# Antibody side chains at the surface of a GlnB-like protein

The target was nitrogen fixation nifHD region GlnB-like protein 1 from Methanothermobacter marburgensis. The site lay mainly on two helical stretches rich in aspartate and glutamate, and the binder was an antibody Fv. All structures and binding effects described here were computed, and none was measured.

Target sequence: MKMIRAIIRPEKSEEVADALDDAGFPALTKIDVIGRGKQKGIRFDEIYYDEIPKTMMLIVVDDADAERVVLVISESGYTGKIGDGKIFISPVENAYTVRTREEGL

Starting Fv: VH: QVQLVQSGAEVKKPGSSVKVSCKASGKNFRYYAISWVRQAPGQGLEYLGIIAIESRYTNYNEKFKGRVTITADKSTSTAYMELSSLRSEDTAVYYCARNIVAKDKFRITFDVWGQGTMVTVSS VL: DVVMTQSPLSLPVTLGQPASISCRSSQSLVDSQGQTLLYWFQQRPGQSPRRLIRKASKRDSGVPDRFSGSGSGTDFTLKISRVEAEDVGVYYCMQGISLPVTFGQGTKLEIK

This is the structural model for those sequences.
């Protein structure tokens, strides 16, 4: 299993979620986050970083589906401008459904 | 970002066949379904069929069943539509369009379109 | 097959005025998950169709907010709050609930 953490523009959140649902991945969690990019500025002899609202989408899928999910998010969340976000992929050892206590997705 | 680029215009005689290509940009072609739609001059849009690239599953509009063949080549990221036994009423612009494949069904979205290919059938 | 019926088929509009296009389906376009699989496309003169509205009411990226979609079940409307010169073209509704895919006849929008 892979966990996909996609940090994207908040205004693209509905479009990305809809594209994932169309691709067969309706289960996701959205988290409001504050992102700070690599871009820097100097103001009054101090370095500052812009902090901006982002949406993180958290999705867990089988290994075979991870590439597809990443590509769906990349396409649907794209503007071409700095700040489109980043997608992180990490392994997941196991998952348990709280209601049924069953293992797996 | 994603582009579908179609082959050039064709002039054909009645009774012959035409094969139109549709090349997708990027790395995601295997996750697509490619639909084909035509538009006769001054007319509306008419669905021909669809291919799901990974599974190679196809569905054809019954109106064209037996004359339309839709195929794909994953290595070139290209889908093809072949229409046989051409008639003058097959004169149209032929479009390919992308759909997103759900795991075990099509999700018809038509979110990206090719530029169109004019096919003229004349004696 | 699902029959899609548009009205009007020809829509002359004064620049800056609102426009409204109706689309009706011969059966419900709501799927088992409650999603309405109705789509609107714009075809400008000499161009390929472009999707404007997905799932009855959701604007695609880059579509101006003067375009809005509404309706449910079998009865749908595309509205343009203030028509601009670039809006000239033919508008199609499409159902995505069953194969074969079917389109409305198209509505030709022209500036008076």

HC and LC denote the antibody's heavy and light chains, each numbered sequentially. At the start, the LC faced the target stretch from Lys12 to Asp22, CDR-H1 faced Glu67 to Glu75, and CDR-H3 reached both. Each variant was made from, and compared with, the best design so far, called the working design.

## The LC framework and CDR-H3

First came LC R54Y, which was predicted to be probably worse for binding. This framework arginine had formed a salt bridge with target Asp18 and rested against Glu15. Tyrosine lay against Asp18 and hydrogen-bonded to it, while LC Lys55 also lost its bridge to that aspartate. Poorer charge pairing may have been the cost in this particular setting. The starting design stayed.

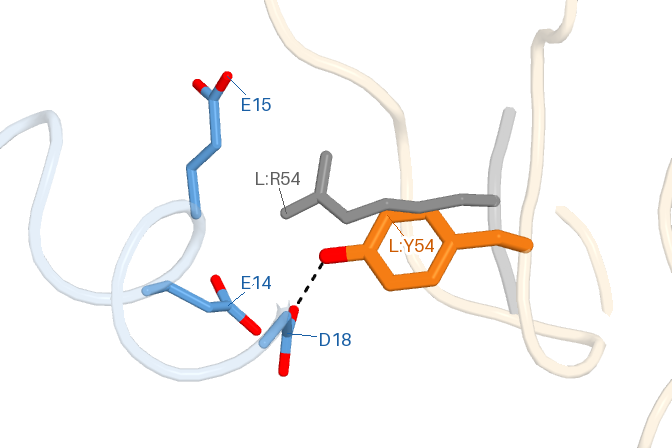
LC R54Y is shown with the old side chain in gray, the new one in orange, and target Glu14, Glu15 and Asp18 in blue. Dashes in these pictures mark polar contacts in a single prediction; the text follows the consensus of the predictions, so the two can differ.

The binder with HC I100Y was expected to bind more tightly than the working design. Like the isoleucine, this CDR-H3 tyrosine sat against target Asp22 and Ala23, but the antibody settled differently. HC Arg107 traded its salt bridge with target Asp22 for a backbone hydrogen bond and reached Gly24. The broad ring may have fitted better over the small alanine. HC Tyr100 was carried forward.

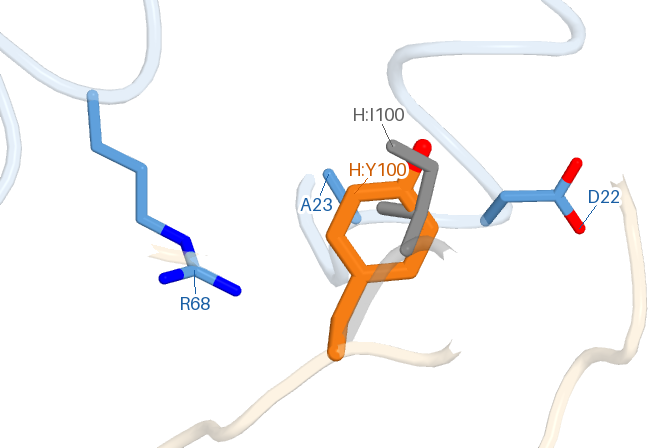
HC I100Y is shown beside target Asp22, Ala23 and Arg68.

Checked in silico, HC R107K looked like a downgrade. Arginine had hydrogen-bonded to the backbone of target Asp21 and Asp22 and touched Gly24, whereas lysine only grazed Asp22 and Gly24. Since the charge was unchanged, the reach and spread of arginine's hydrogen-bond donors probably mattered here. Arginine was retained.

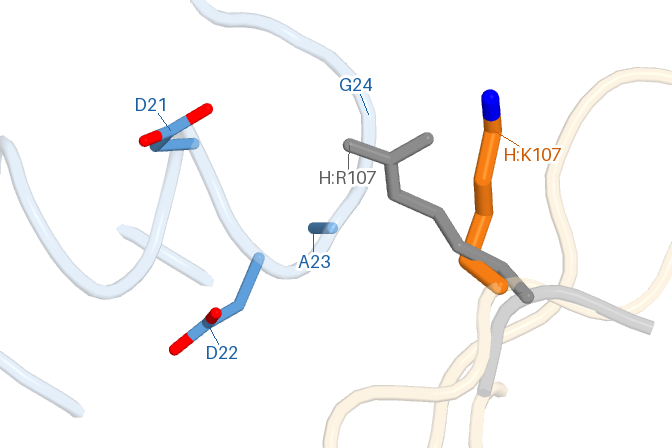
HC R107K appears with target Asp21, Asp22, Ala23 and Gly24.

Next came HC K103R, which left predicted binding about the same. The CDR-H3 lysine had just brushed target Asp62, and arginine formed salt bridges with Asp62 and Asp65. It also approached the positive target Arg68, and HC Asn28 lost its hydrogen bond to target Glu75. Those costs may have offset the new pairing, and the substitution was not kept.

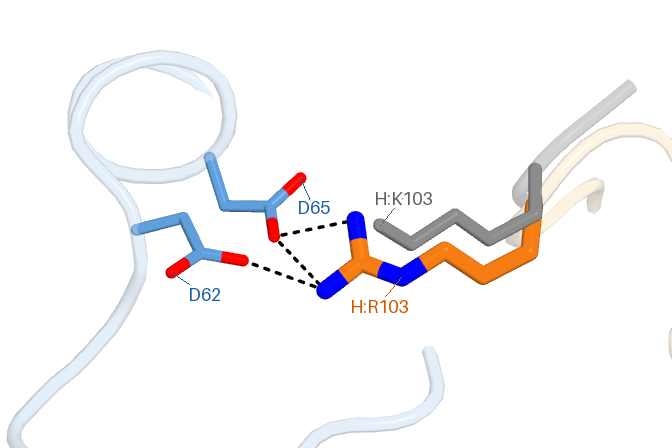
HC K103R is drawn near target Asp62 and Asp65.

## Around target Asp22

With HC T109Y, the binder was expected to hold about as tightly as the working design. Threonine already touched target Asp22, and tyrosine added a hydrogen bond to its backbone. However, HC Tyr100 lost contact with that same residue, suggesting that the rings competed for space. Threonine stayed.

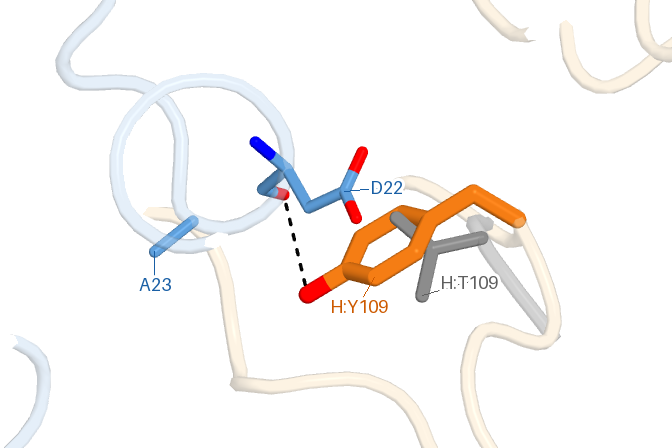
HC T109Y is shown with target Asp22 and Ala23.

In silico, LC D60Y looked like a wash. The CDR-L2 aspartate had sat near the like-charged target Asp18, while tyrosine leaned on Asp22 and hydrogen-bonded to it. Across the interface, though, HC Asn28 lost its hydrogen bonds to target Leu71 and Glu75, possibly cancelling the relief from repulsion. The variant was set aside.

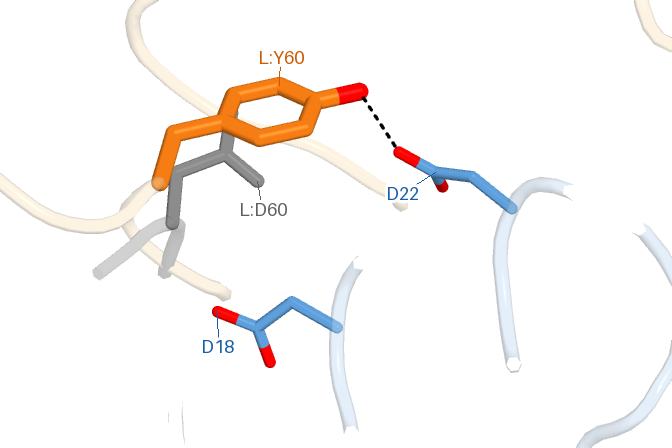
LC D60Y appears beside target Asp18 and Asp22.

Then came HC V101M/R107K with LC V101P, which together made little difference to predicted binding and were not kept. HC Met101 preserved valine's backbone hydrogen bond to target Arg68, and LC position 101 had no stable target contact before or after. With the antibody repositioned, HC Lys107 bonded to the backbone of target Asp21, formed a salt bridge with it and touched Asp22. Lysine was better engaged than when introduced alone, though neither companion substitution could be credited separately.

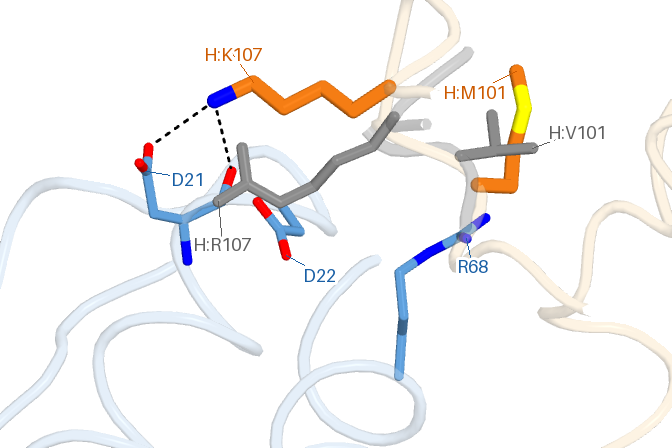
HC V101M/R107K is shown with target Asp21, Asp22 and Arg68, the old binder overlaid on the new pose.

## The HC loops and the framework facing target Asp18

The binder carrying HC N28G/R56G and LC R54Y was expected to bind less tightly than the working design. HC Asn28 had hydrogen-bonded to target Glu75 and the Leu71 backbone, but glycine scarcely reached Leu71. HC position 56 made no lasting contact either way. LC Tyr54 replaced salt bridges to target Asp18 and Asp21 with a hydrogen bond to Asp18, and the antibody moved. This comparison could not apportion the loss, and all three substitutions were dropped.

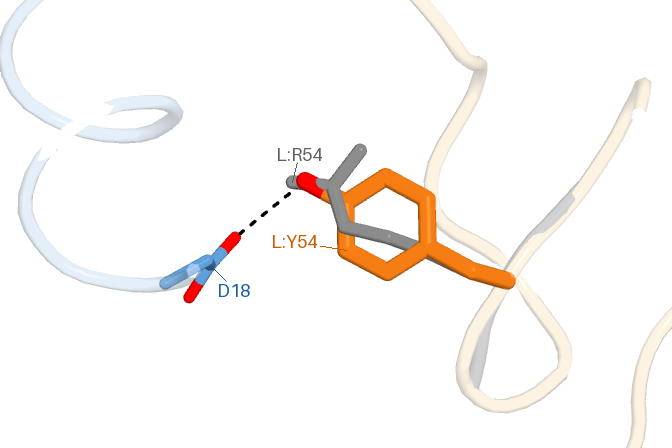
LC R54Y is drawn at target Asp18, with the old binder superimposed on the new pose.

Modelled together, HC Y100R/V101Q and LC R54Y looked like a step down. HC Arg100 still touched target Asp22 and gained a salt bridge to Glu75, but gave up the ring's contact with Ala23. HC Gln101 kept the backbone bond to target Arg68, and LC Tyr54 again exchanged salt bridges for a hydrogen bond to target Asp18. Losing the ring at HC position 100 was one plausible cause. The working design stood.

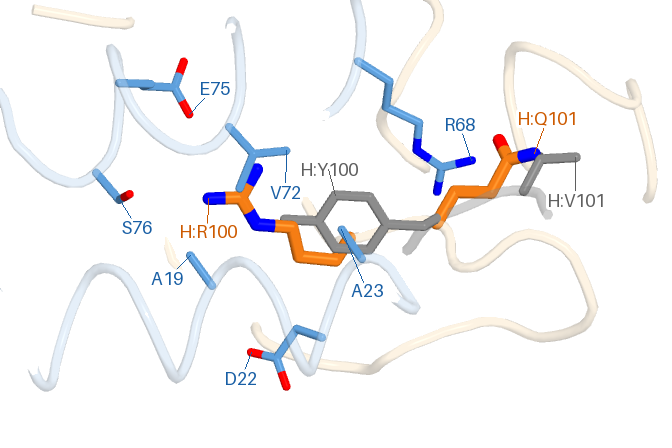
HC Y100R/V101Q appears among target residues including Asp22, Ala23, Arg68 and Glu75.

As for HC Y100F, it left predicted binding essentially unchanged. Phenylalanine covered target Asp22 and Ala23 just as tyrosine had, which suggested that the aromatic ring did the work and the hydroxyl was dispensable. Tyrosine remained.

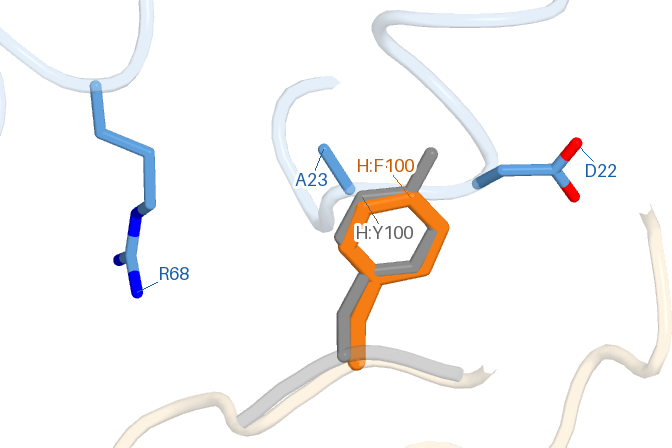
HC Y100F is shown near target Asp22, Ala23 and Arg68.

With LC R54Y alone, the binder was now expected to bind far more tightly than the working design. Arginine's salt bridges to target Asp18 and Asp21 gave way to a ring resting on Asp18 and hydrogen-bonding to it. The antibody also moved, bringing HC Tyr100 onto target Ala19, HC Lys27 onto target Leu71, and LC Lys55 into a salt bridge with target Asp22. LC Tyr54 was carried forward.

The same substitution had probably been unfavorable alongside HC Ile100, so its benefit seemed to depend on a fit that HC Tyr100 allowed. The result also pointed to the HC substitutions as the trouble in the two earlier combinations containing LC R54Y.

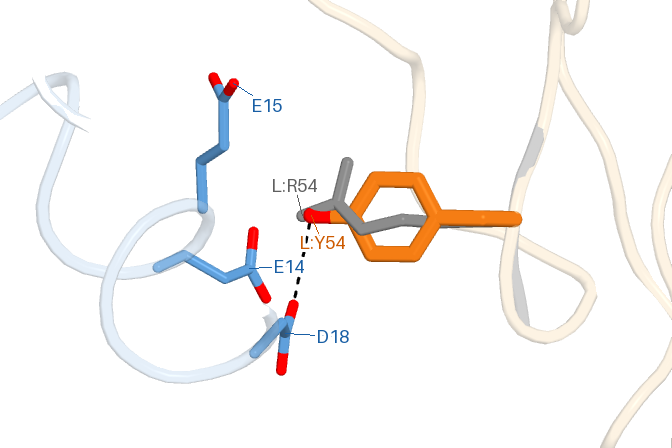
LC R54Y is shown with target Glu14, Glu15 and Asp18, the old binder aligned to the new pose.

Checked computationally, HC R98N/R107Y with LC Y54R looked like a severe downgrade. HC Arg98 had paired with target Glu75, HC Arg107 had held target Asp21 and Asp22, and LC Tyr54 had bonded to target Asp18. The variant could not be placed reliably, so its new contacts were unknown. Removing positive partners for both acidic helices was a plausible cause, and nothing was kept.

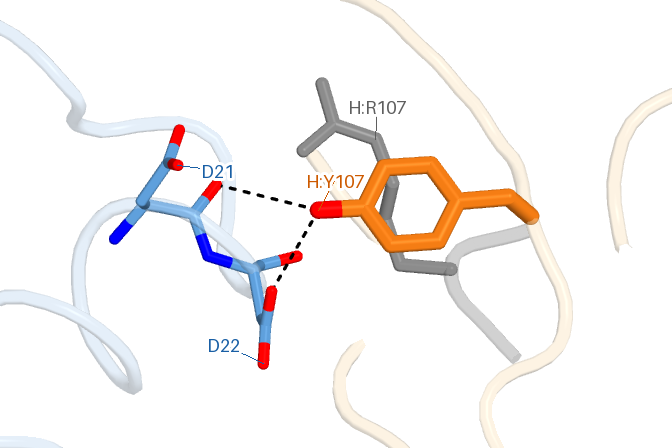
HC R107Y is drawn with target Asp21 and Asp22.

## CDR-L1, CDR-H1 and their neighbors

Next was HC N28G with LC Q35R/Y54R, which improved predicted binding. In CDR-L1, Gln35 had only skimmed target Asp21, whereas arginine formed a salt bridge with it. LC Arg54 replaced tyrosine's hydrogen bond with bridges to target Glu14 and Asp18 and also touched Glu15. HC Gly28 gave up asparagine's hydrogen bond to target Glu75, but HC Tyr32 regained its own. Better charge pairing along the acidic helix may have driven the gain, although no substitution was isolated. All three entered the working design.

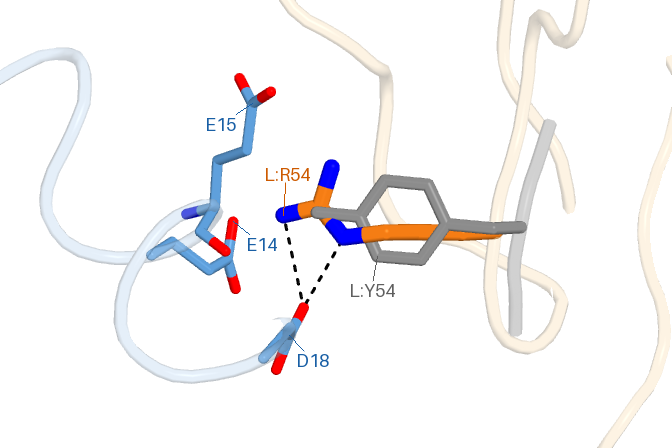
LC Y54R appears beside target Glu14, Glu15 and Asp18.

The binder with LC R35N was expected to bind more weakly than the working design. Asparagine still reached target Asp21, but through a hydrogen bond in place of the salt bridge. With other contacts unchanged, this was fairly clean evidence that a long, positive side chain suited the position. Arginine stayed.

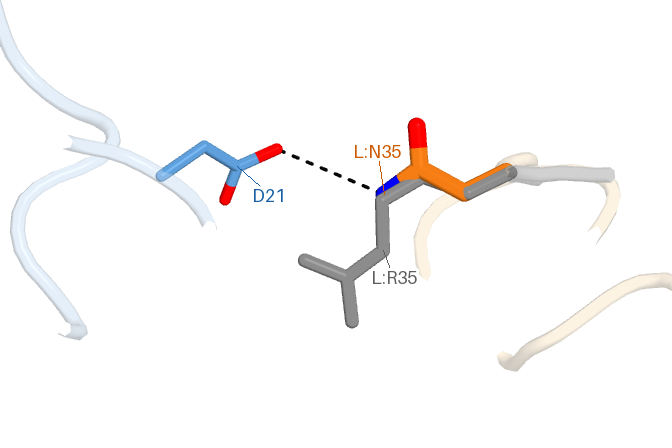
LC R35N is shown facing target Asp21.

In the model, HC Y32N/V101L/R107N looked like a loss. HC Asn32 lacked tyrosine's hydrogen bond to target Glu75 and found no stable partner. HC Leu101 made a backbone bond to target Arg68, where valine had made only glancing contact. HC Asn107 still touched target Asp22 but bonded to its backbone instead of Asp21's. Shortening HC positions 32 and 107 could each have contributed, and the variant was dropped.

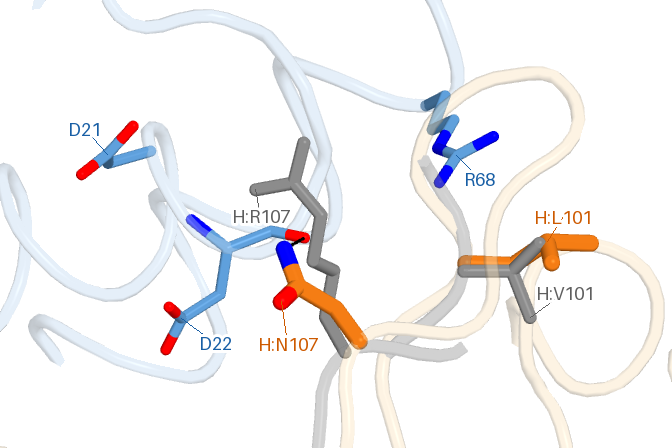
HC V101L/R107N is drawn with target Asp21, Asp22 and Arg68.

Then came HC K27Y/F106I with LC R54Y, which hurt predicted binding. HC position 27 went from grazing target Leu71 to grazing Glu75, and neither residue at HC position 106 held the target steadily. LC Tyr54 hydrogen-bonded to target Asp18 but surrendered the bridges to Glu14 and Asp18. Since that tyrosine had been strongly favored earlier, the changed background or the HC substitutions may have been responsible. None was retained.

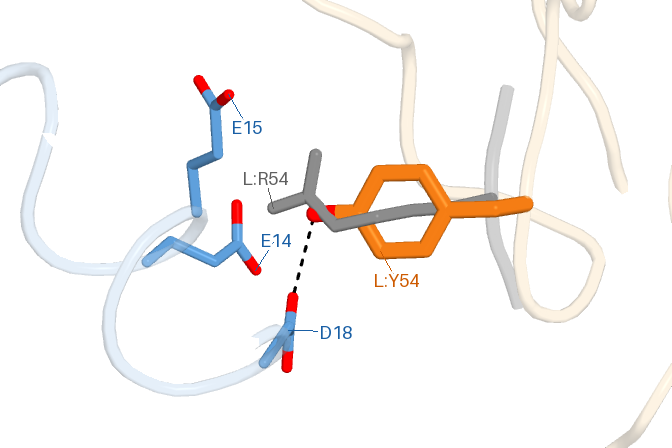
LC R54Y appears with target Glu14, Glu15 and Asp18.

With HC G28A, the binder was expected to match the working design. Glycine had hardly reached target Leu71 and Glu75, while alanine settled against Leu71. Elsewhere, HC Arg107 lost its bond to the target Asp21 backbone, and LC Ser61 lost its bond to target Lys12. Small gains and losses apparently balanced, and glycine stayed.

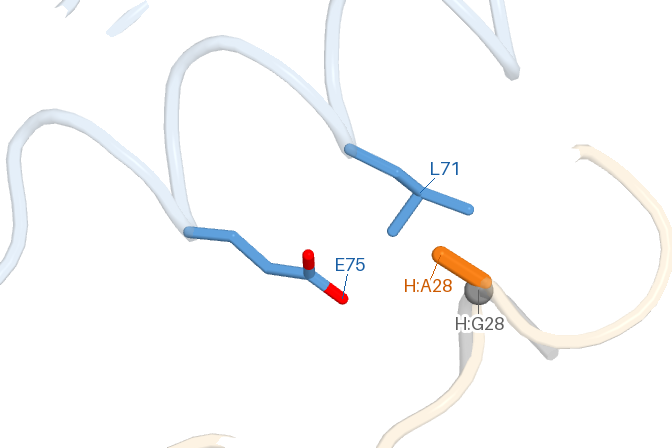
HC G28A is shown near target Leu71 and Glu75.

## The whole interface

The best design overall carried HC N28G/I100Y and LC Q35R, with LC position 54 back at arginine. It was predicted to bind far better than the start, with a confidently modelled interface.

Final Fv: VH: QVQLVQSGAEVKKPGSSVKVSCKASGKGFRYYAISWVRQAPGQGLEYLGIIAIESRYTNYNEKFKGRVTITADKSTSTAYMELSSLRSEDTAVYYCARNYVAKDKFRITFDVWGQGTMVTVSS VL: DVVMTQSPLSLPVTLGQPASISCRSSQSLVDSQGRTLLYWFQQRPGQSPRRLIRKASKRDSGVPDRFSGSGSGTDFTLKISRVEAEDVGVYYCMQGISLPVTFGQGTKLEIK

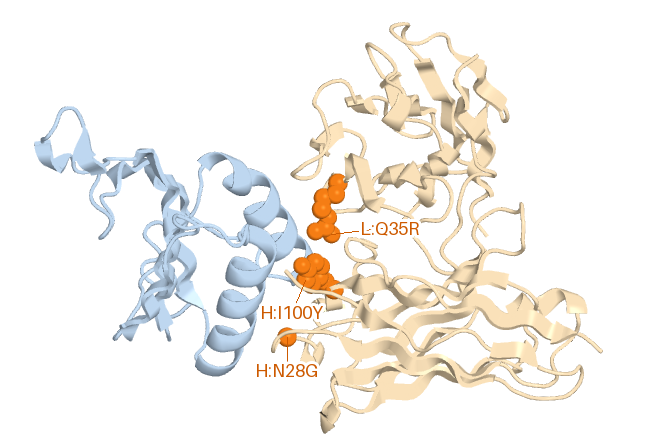
The final complex is shown with the target in pale blue, the binder in pale orange, and the side chains that differ from the start as orange spheres.

The predictions favored positive side chains along the target's acidic Glu14 to Asp22 stretch, supplied by LC Arg35, Arg54, Lys55 and Lys58. Beside them, they favored an aromatic ring at HC position 100 over target Asp22 and Ala23, either tyrosine or phenylalanine, and arginine at HC position 107 to reach the target backbone. On the other helix, HC Arg98 and Tyr32 held target Glu75, while HC Tyr31 covered target Glu67, Arg68 and Leu71. Glycine and alanine served about equally at HC position 28.

The predictions argued against trading LC Arg35 for a short neutral residue or simply swapping HC Arg107 for lysine. They also disfavored combinations that removed the ring at HC position 100 or replaced HC Arg98 or Tyr32. Extra contacts from HC positions 103 and 109 or LC position 60 brought no net gain. At LC position 54, either arginine or tyrosine could be favored, so that choice needed checking against the rest of the interface.